The starting design was a 92-residue helical minibinder that lay against a largely nonpolar patch of its target, 4a-hydroxytetrahydrobiopterin dehydratase from Burkholderiales. All structures and outcomes described here were computed, and none was checked by experiment.

Target sequence: MNAPHTSCDQHARVPVLDITAIATHLNRVPQWKIEDERLTRSFHFSTAAEAAVFVNRVAAMAESCNHHPRVDWWKRDVTLELYTHKSNGLTVRDFEFAETCDPLSEAIA

Starting binder sequence: SEQARRLADLLYKGMEAARAGETNKYKDDLQDLFDEIFGGLTPDELKYIKKLLKKIIKEMFEDNGVPDDKLEKFNDLIDELFENIKKKKEAQ

Predicted structure:
Amino acid sequence: MNAPHTSCDQHARVPVLDITAIATHLNRVPQWKIEDERLTRSFHFSTAAEAAVFVNRVAAMAESCNHHPRVDWWKRDVTLELYTHKSNGLTVRDFEFAETCDPLSEAIA
Amino acid sequence: SEQARRLADLLYKGMEAARAGETNKYKDDLQDLFDEIFGGLTPDELKYIKKLLKKIIKEMFEDNGVPDDKLEKFNDLIDELFENIKKKKEAQ
Repeated sequence: MNAPHTSCDQHARVPVLDITAIATHLNRVPQWKIEDERLTRSFHFSTAAEAAVFVNRVAAMAESCNHHPRVDWWKRDVTLELYTHKSNGLTVRDFEFAETCDPLSEAIA
Repeated sequence: SEQARRLADLLYKGMEAARAGETNKYKDDLQDLFDEIFGGLTPDELKYIKKLLKKIIKEMFEDNGVPDDKLEKFNDLIDELFENIKKKKEAQ
């Protein structure tokens, strides 16, 4: 009732805000890399059981954050790929998830 | 953020200068701001950021009706700005 028209502000928007935030976050995840426009890291564990623990904790975190990486697990190796489909690209949420994964993996290994 | 607004404003001014055939008008201002925002990035990170920025610039030029030949010259300037960041890091 008091909601005005949501006008599309197509003329004013340059999405530069995400670029400066992405630049800041890249400094915080030096072990991750950009491959095919995905933020990617591979983790190697001493045992498959440790890899399973990591995958389980990543899944729990994904549910808690409502943000889900692609998880590729084979034996003792886990590869995570982060991407924000709604934005058709990487967002700060992808980098924040990556930042949380790093200490999680270190606690297991 | 203030850095993002400054970058957006300066890129827009750069586009208008490129439209007018004065592609390098804001080169020094752009270089200073690029050094400030991106100066801490690794070469691989600079490569990714440059690719993303060029996509944004391409959309901005298209939305404002600026011809492709002006865009190409502006992209050459962008390449130079990022190359200068890399050179400063190597000299240190």

In the binder's first helix, A4 met target L17, while L7 and A8 met target V16. Binder I37 and F38 in the second helix, with L41 in the following loop, covered target T20, A23 and L26. The third helix gathered I49, L52 and L53 around target I19, set Y48 against target I34 and L90, and paired K51 with target E37 in a salt bridge. Each step mutated the parent, the best design up to that point.

The first step combined F38I, I49T and M60I, and the predicted grip on the target loosened greatly. In the parent, F38 rested on target A23, I49 lay among target I19, I22 and L26, and M60 only grazed target V14. The variant could not be placed reliably. A polar threonine may have suited that hydrocarbon cluster poorly, though its effect was not isolated.

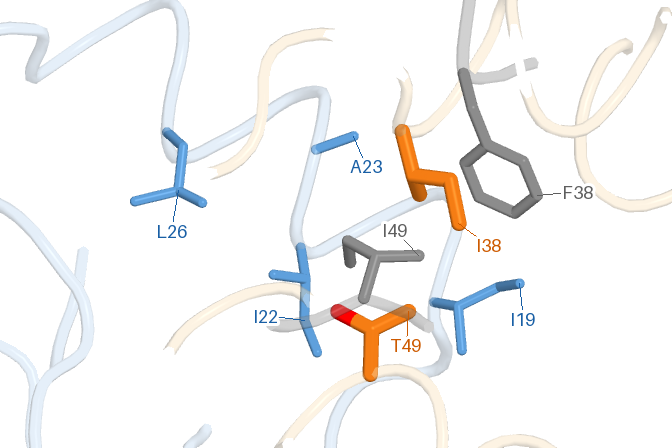
I49T and F38I beside target I19, I22, A23 and L26, with old side chains in gray, new ones in orange and target residues in blue. Only one of the repeated predictions is pictured each time, with dashes for its possible hydrogen bonds; the discussion ignores those that don't recur across predictions.

With A4I and L7E, predicted binding suffered severely, and no dependable pose emerged. Both sites were in the first helix. Isoleucine added branched bulk opposite target L17, while glutamate put a charge where leucine had met target V16. Either crowding or the cost of burying a carboxylate could have been responsible.

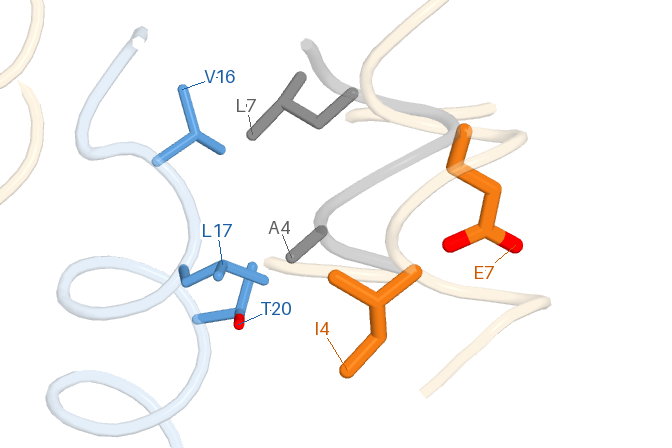
A4I and L7E, laid onto the parent's pose, with target V16, L17 and T20.

The result of I37V, K51Q and L52G was poorer predicted binding. The mutations shortened the side chain resting on target T20, removed the charge paired with target E37, and deleted a side chain from the group around target I19. Glycine also tends to destabilize helices. With the variant's position uncertain, these possible costs could not be separated.

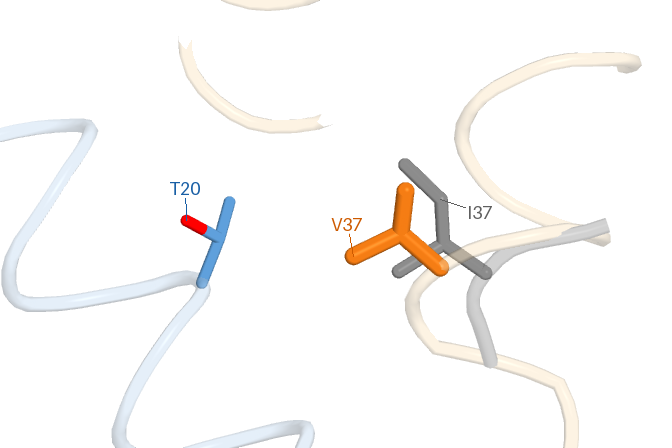
I37V opposite target T20.

Y48R, K51Q and L52V, all in the third helix, were expected to weaken the complex greatly. The ring against target I34 and L90 became a flexible, charged chain, the salt bridge lost its lysine, and a neighbor of target I19 became smaller. No trustworthy structure resulted, so a cost from losing the ring or the ion pair remained an inference.

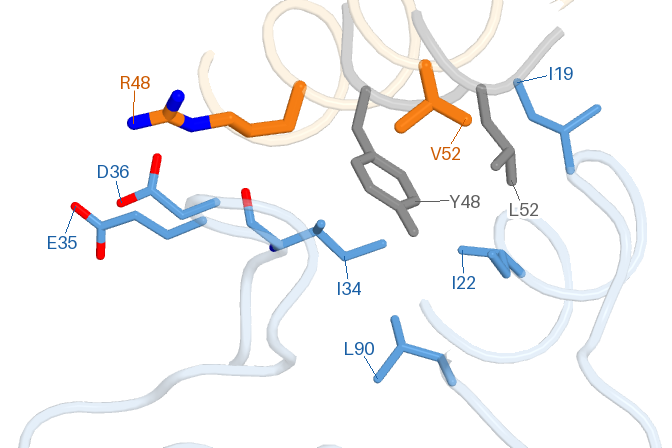
Y48R and L52V with target I19, I22, I34, E35, D36 and L90.

The variant carrying S1M and L7R was predicted to bind far worse, and its placement was unresolved. The terminal S1 had only brushed target L17 and T20, whereas L7 had lain against target V16. Charges of both signs at position 7 had now accompanied large losses, suggesting that this valine was better met by a nonpolar side chain.

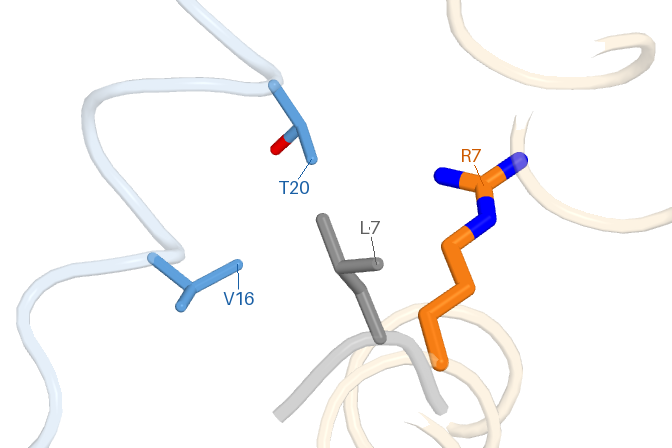
L7R, superimposed on the parent's pose, with target V16 and T20.

With A8P, G40Y and L53Y, the modelled grip loosened sharply, leaving no clear binding arrangement. A8 had faced target V16, the loop residue G40 had skimmed target N27, and L53 had helped cover target I19. Proline may have disrupted the first helix, and either tyrosine may have demanded more room than was available.

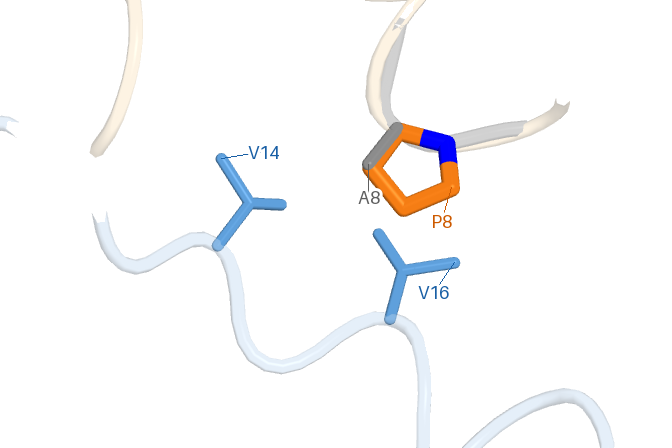
A8P, laid onto the parent's pose, near target V14 and V16.

In the case of A4L and L41A, computed binding suffered heavily. One mutation enlarged the small residue next to target L17; the other cut the loop leucine spanning target A23 and L26 down to a methyl group. Crowding at one site and a gap at the other were plausible, but there was no reliable pose to confirm either.

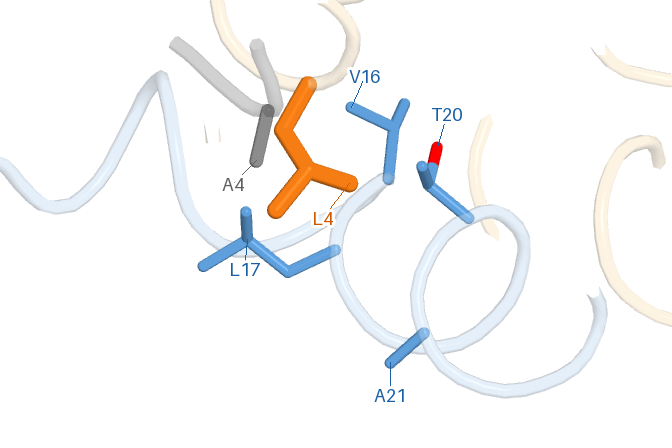
A4L among target V16, L17, T20 and A21.

The outcome of Q3R, E22K and E45H was greatly improved predicted binding. Near the start of the third helix, E45 had simply leaned on target L26. Histidine kept that contact, reached target P30 and hydrogen-bonded to the backbone of target W32. Its neighbors engaged too: binder T42 met target P30, and binder D44 formed a hydrogen bond with the backbone of target I34.

R3 only grazed target T20 and T24, and position 22 made no lasting contact before or after. Histidine, which offers both a flat packing surface and hydrogen-bonding nitrogens, was therefore the likeliest contributor, although it was not tested alone. All three mutations passed into the new parent.

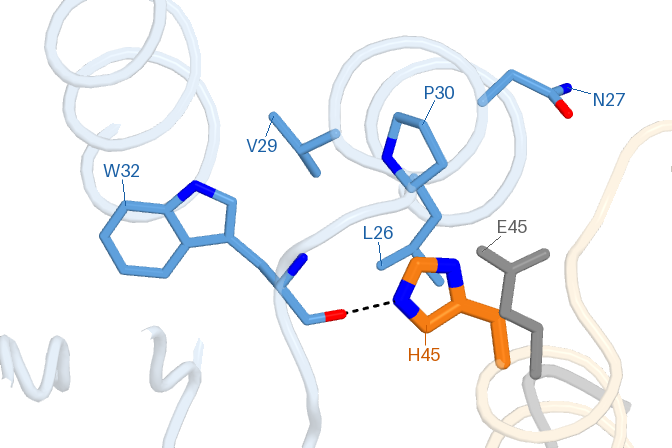
E45H with target L26, N27, V29, P30 and W32.

T42I and H45I were expected to weaken this complex substantially. They replaced both residues touching target P30, including the histidine bonded to target W32, and the variant had no convincing pose. Isoleucine's branched shape may have fitted where the ring had lain less well, or the loop may have missed its threonine.

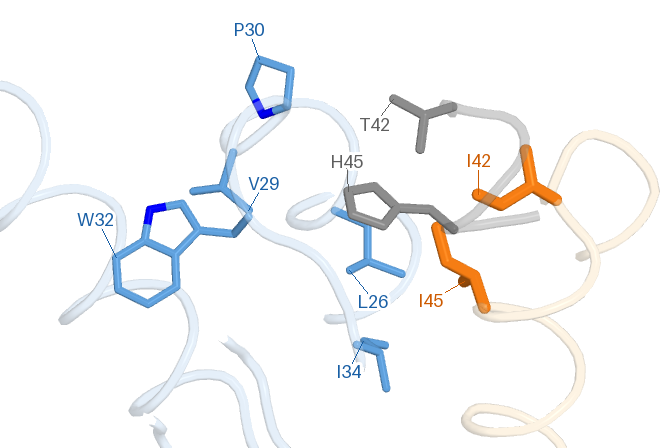
H45I and T42I near target L26, V29, P30, W32 and I34.

The loop variant with G40T and L41F bound worse in the prediction. T40 gained a hydrogen bond to target N27, and F41 retained leucine's contacts with target A23, L26 and N27. Binder I37, however, lost its contact with target T20. The bulkier loop may have shifted the second helix at a cost that the new bond did not repay.

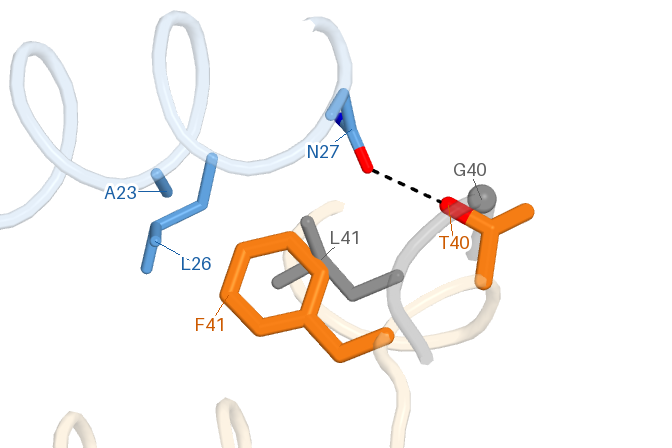
L41F and G40T beside target A23, L26 and N27.

The predicted grip of the Y48L and L52Q variant loosened markedly. L48 still reached target I34, but the polar Q52 hardly met target I19. Although binder L7 picked up target T20, binder D44 lost its bond to the backbone of target I34. Thinner nonpolar coverage and the missing bond could both have contributed.

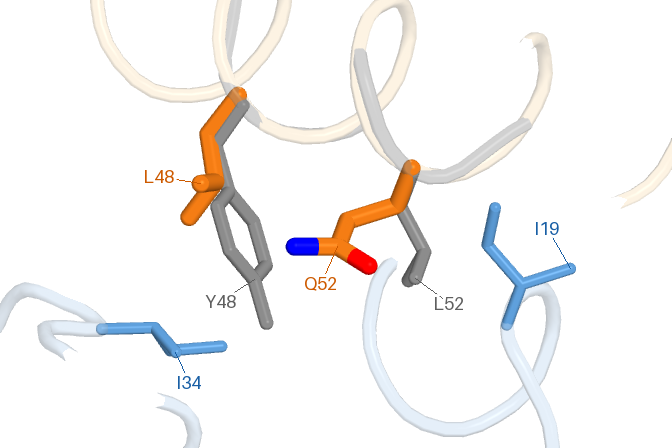
Y48L and L52Q with target I19 and I34, the parent laid onto the variant's pose.

As for F38Y and T42D, modelled binding suffered badly. Tyrosine preserved the contact with target A23, but aspartate scarcely reached target P30, whose nonpolar ring offers little to a carboxylate. Again binder L7 gained target T20 while D44 lost its backbone hydrogen bond, suggesting that the binder had settled less favorably.

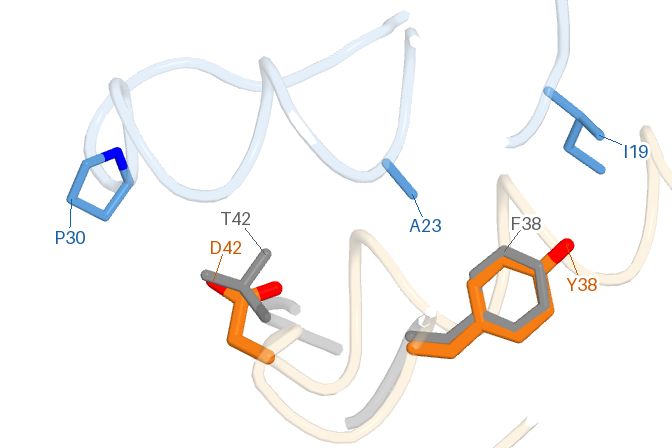
F38Y and T42D with target I19, A23 and P30.

The net effect of Y48K, L53F and E59A was far poorer predicted binding, with no credible pose. E59 had made no steady contact, so suspicion fell on the other sites. Lysine replaced the ring against target I34 with a charged chain, and phenylalanine may have been too large for leucine's place beside target I19.

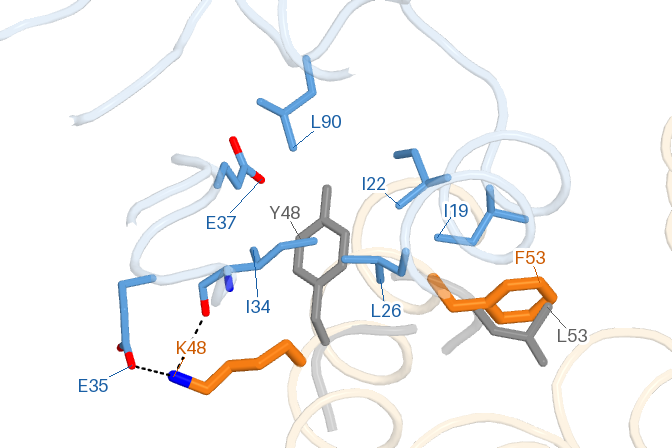
Y48K and L53F among target I19, I22, L26, I34, E35, E37 and L90.

L7F and H45F were expected to leave the strength of the complex about unchanged. F7 extended from target V16 to I19 and T20, and binder L11 also reached target V16. F45 gave up the hydrogen bond and the contact with target P30, but spread across target L26, V29, W32, K33, I34 and L39. Broader packing may have offset those losses. The parent was retained.

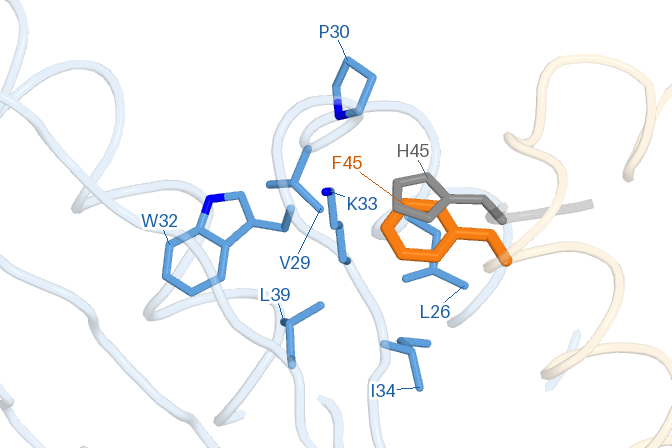
H45F with target L26, V29, P30, W32, K33, I34 and L39.

The A4G and Y48F variant was computed to bind about as well as the parent and was not adopted. Glycine reduced alanine's packing against target L17 to a light touch, while F48 lay against target I34 and L90. This suggested that the tyrosine's hydroxyl was dispensable so long as the ring remained.

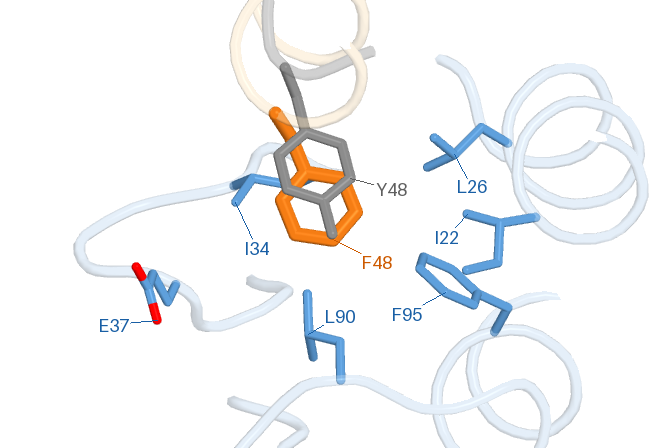
Y48F with target I22, L26, I34, E37, L90 and F95.

With D44S and L52V, the predicted grip tightened. Serine maintained the hydrogen bond to the backbone of target I34, valine still met target I19, and binder H45 lost its packing against target P30. The contacts thus did not explain the gain, although a neutral hydroxyl may have been easier to draw out of water than a carboxylate. Both mutations entered the parent, and L52V, earlier part of a large loss, proved acceptable in this setting.

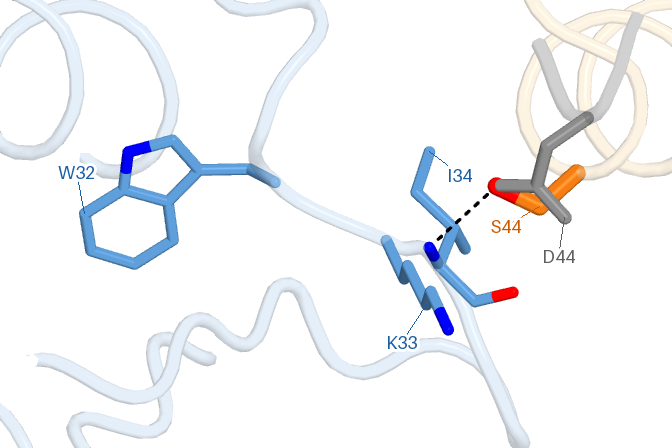
D44S beside target W32, K33 and I34.

On introducing G40A and L41M, predicted binding was essentially unaffected. Alanine, like glycine, only skimmed target N27. Methionine kept target L26 and exchanged target N27 for A23, while binder I49 lost its contact with target L26. The flexible nonpolar chain seemed a fair substitute for leucine, but neither mutation was kept.

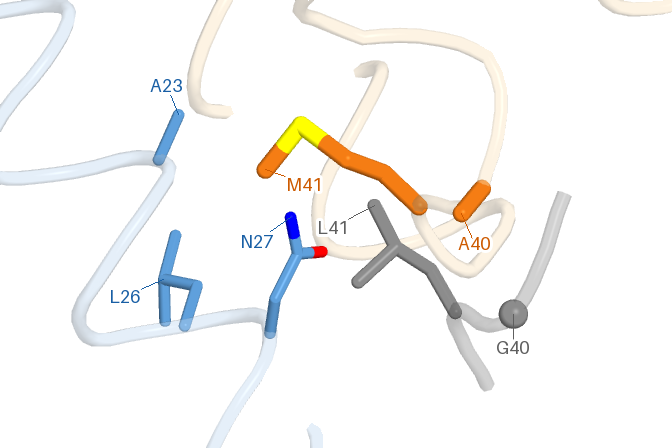
L41M and G40A near target A23, L26 and N27.

The result of I37M, Y48V and L53N was much poorer computed binding, and the variant could not be positioned with confidence. I37 had rested on target T20, Y48 had spanned target I34, E37 and L90, and L53 had covered target I19. Valine probably lacked the ring's reach, and asparagine offered a polar amide to a hydrocarbon surface; methionine's share was unknown.

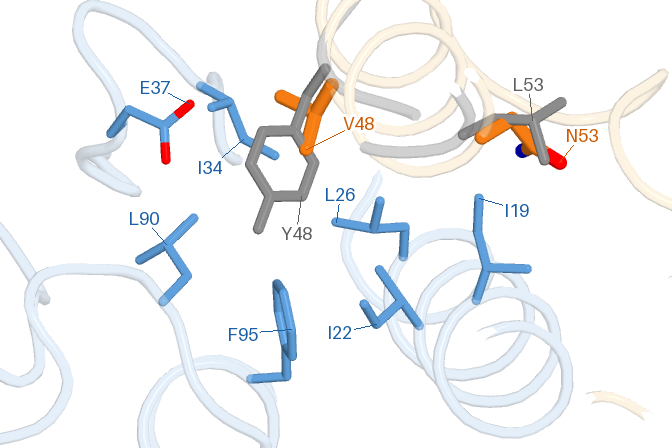
Y48V and L53N, laid onto the parent's pose, with target I19, I22, L26, I34, E37, L90 and F95.

A8E, D9K and D63E were expected to leave the complex about as strong as before. E8 only brushed target V16, where alanine had packed, and positions 9 and 63 had no steady contact in either design. The alanine's contact apparently mattered little, and the parent stood.

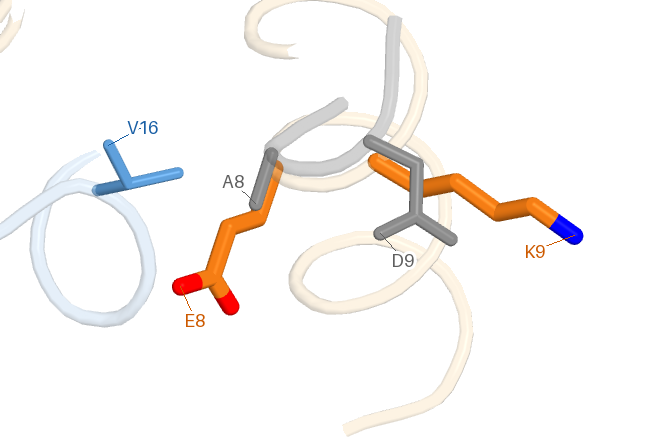
A8E and D9K with target V16.

The best design overall carried Q3R, E22K, D44S, E45H and L52V. It had a confidently modelled interface and was predicted to bind far better than the starting design.

Final binder sequence: SERARRLADLLYKGMEAARAGKTNKYKDDLQDLFDEIFGGLTPSHLKYIKKVLKKIIKEMFEDNGVPDDKLEKFNDLIDELFENIKKKKEAQ

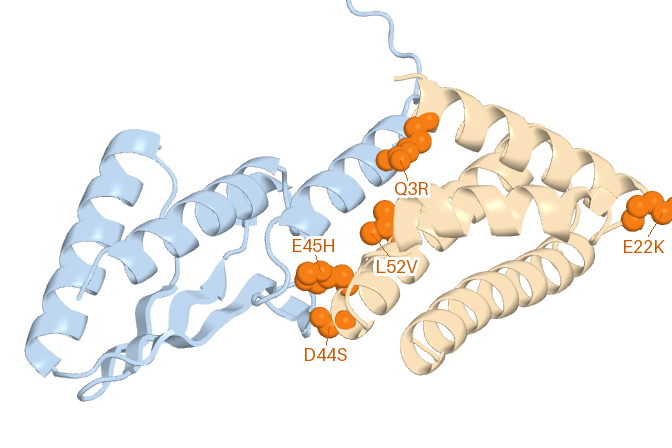
The whole final complex, with the target in pale blue, the binder in pale orange and side chains that differ from the start as orange spheres.

The predictions favored a binder that covered the target's helical surface from V16 to L26 with nonpolar side chains of fitting size. Aliphatic residues at binder positions 49, 52, 53 and 56 surrounded target I19, supported by I37 and F38, with leucine or phenylalanine at 7 and leucine or methionine at 41. An aromatic ring at 48 covered target I34 and L90, beside the salt bridge from binder K51 to target E37. At the edge of this patch, the favored arrangement set binder T42 against target P30, with binder S44 and H45 hydrogen-bonding to the backbone of target I34 and W32, respectively. Phenylalanine was also tolerated at 45.

The predictions disfavored charge at binder position 7, added bulk at 4, proline at 8, replacement of T42, loss of the ring at 48, and polar residues facing target I19 or aromatic ones at 53. Because the mutations always came in groups, each of these preferences remained an inference from combinations.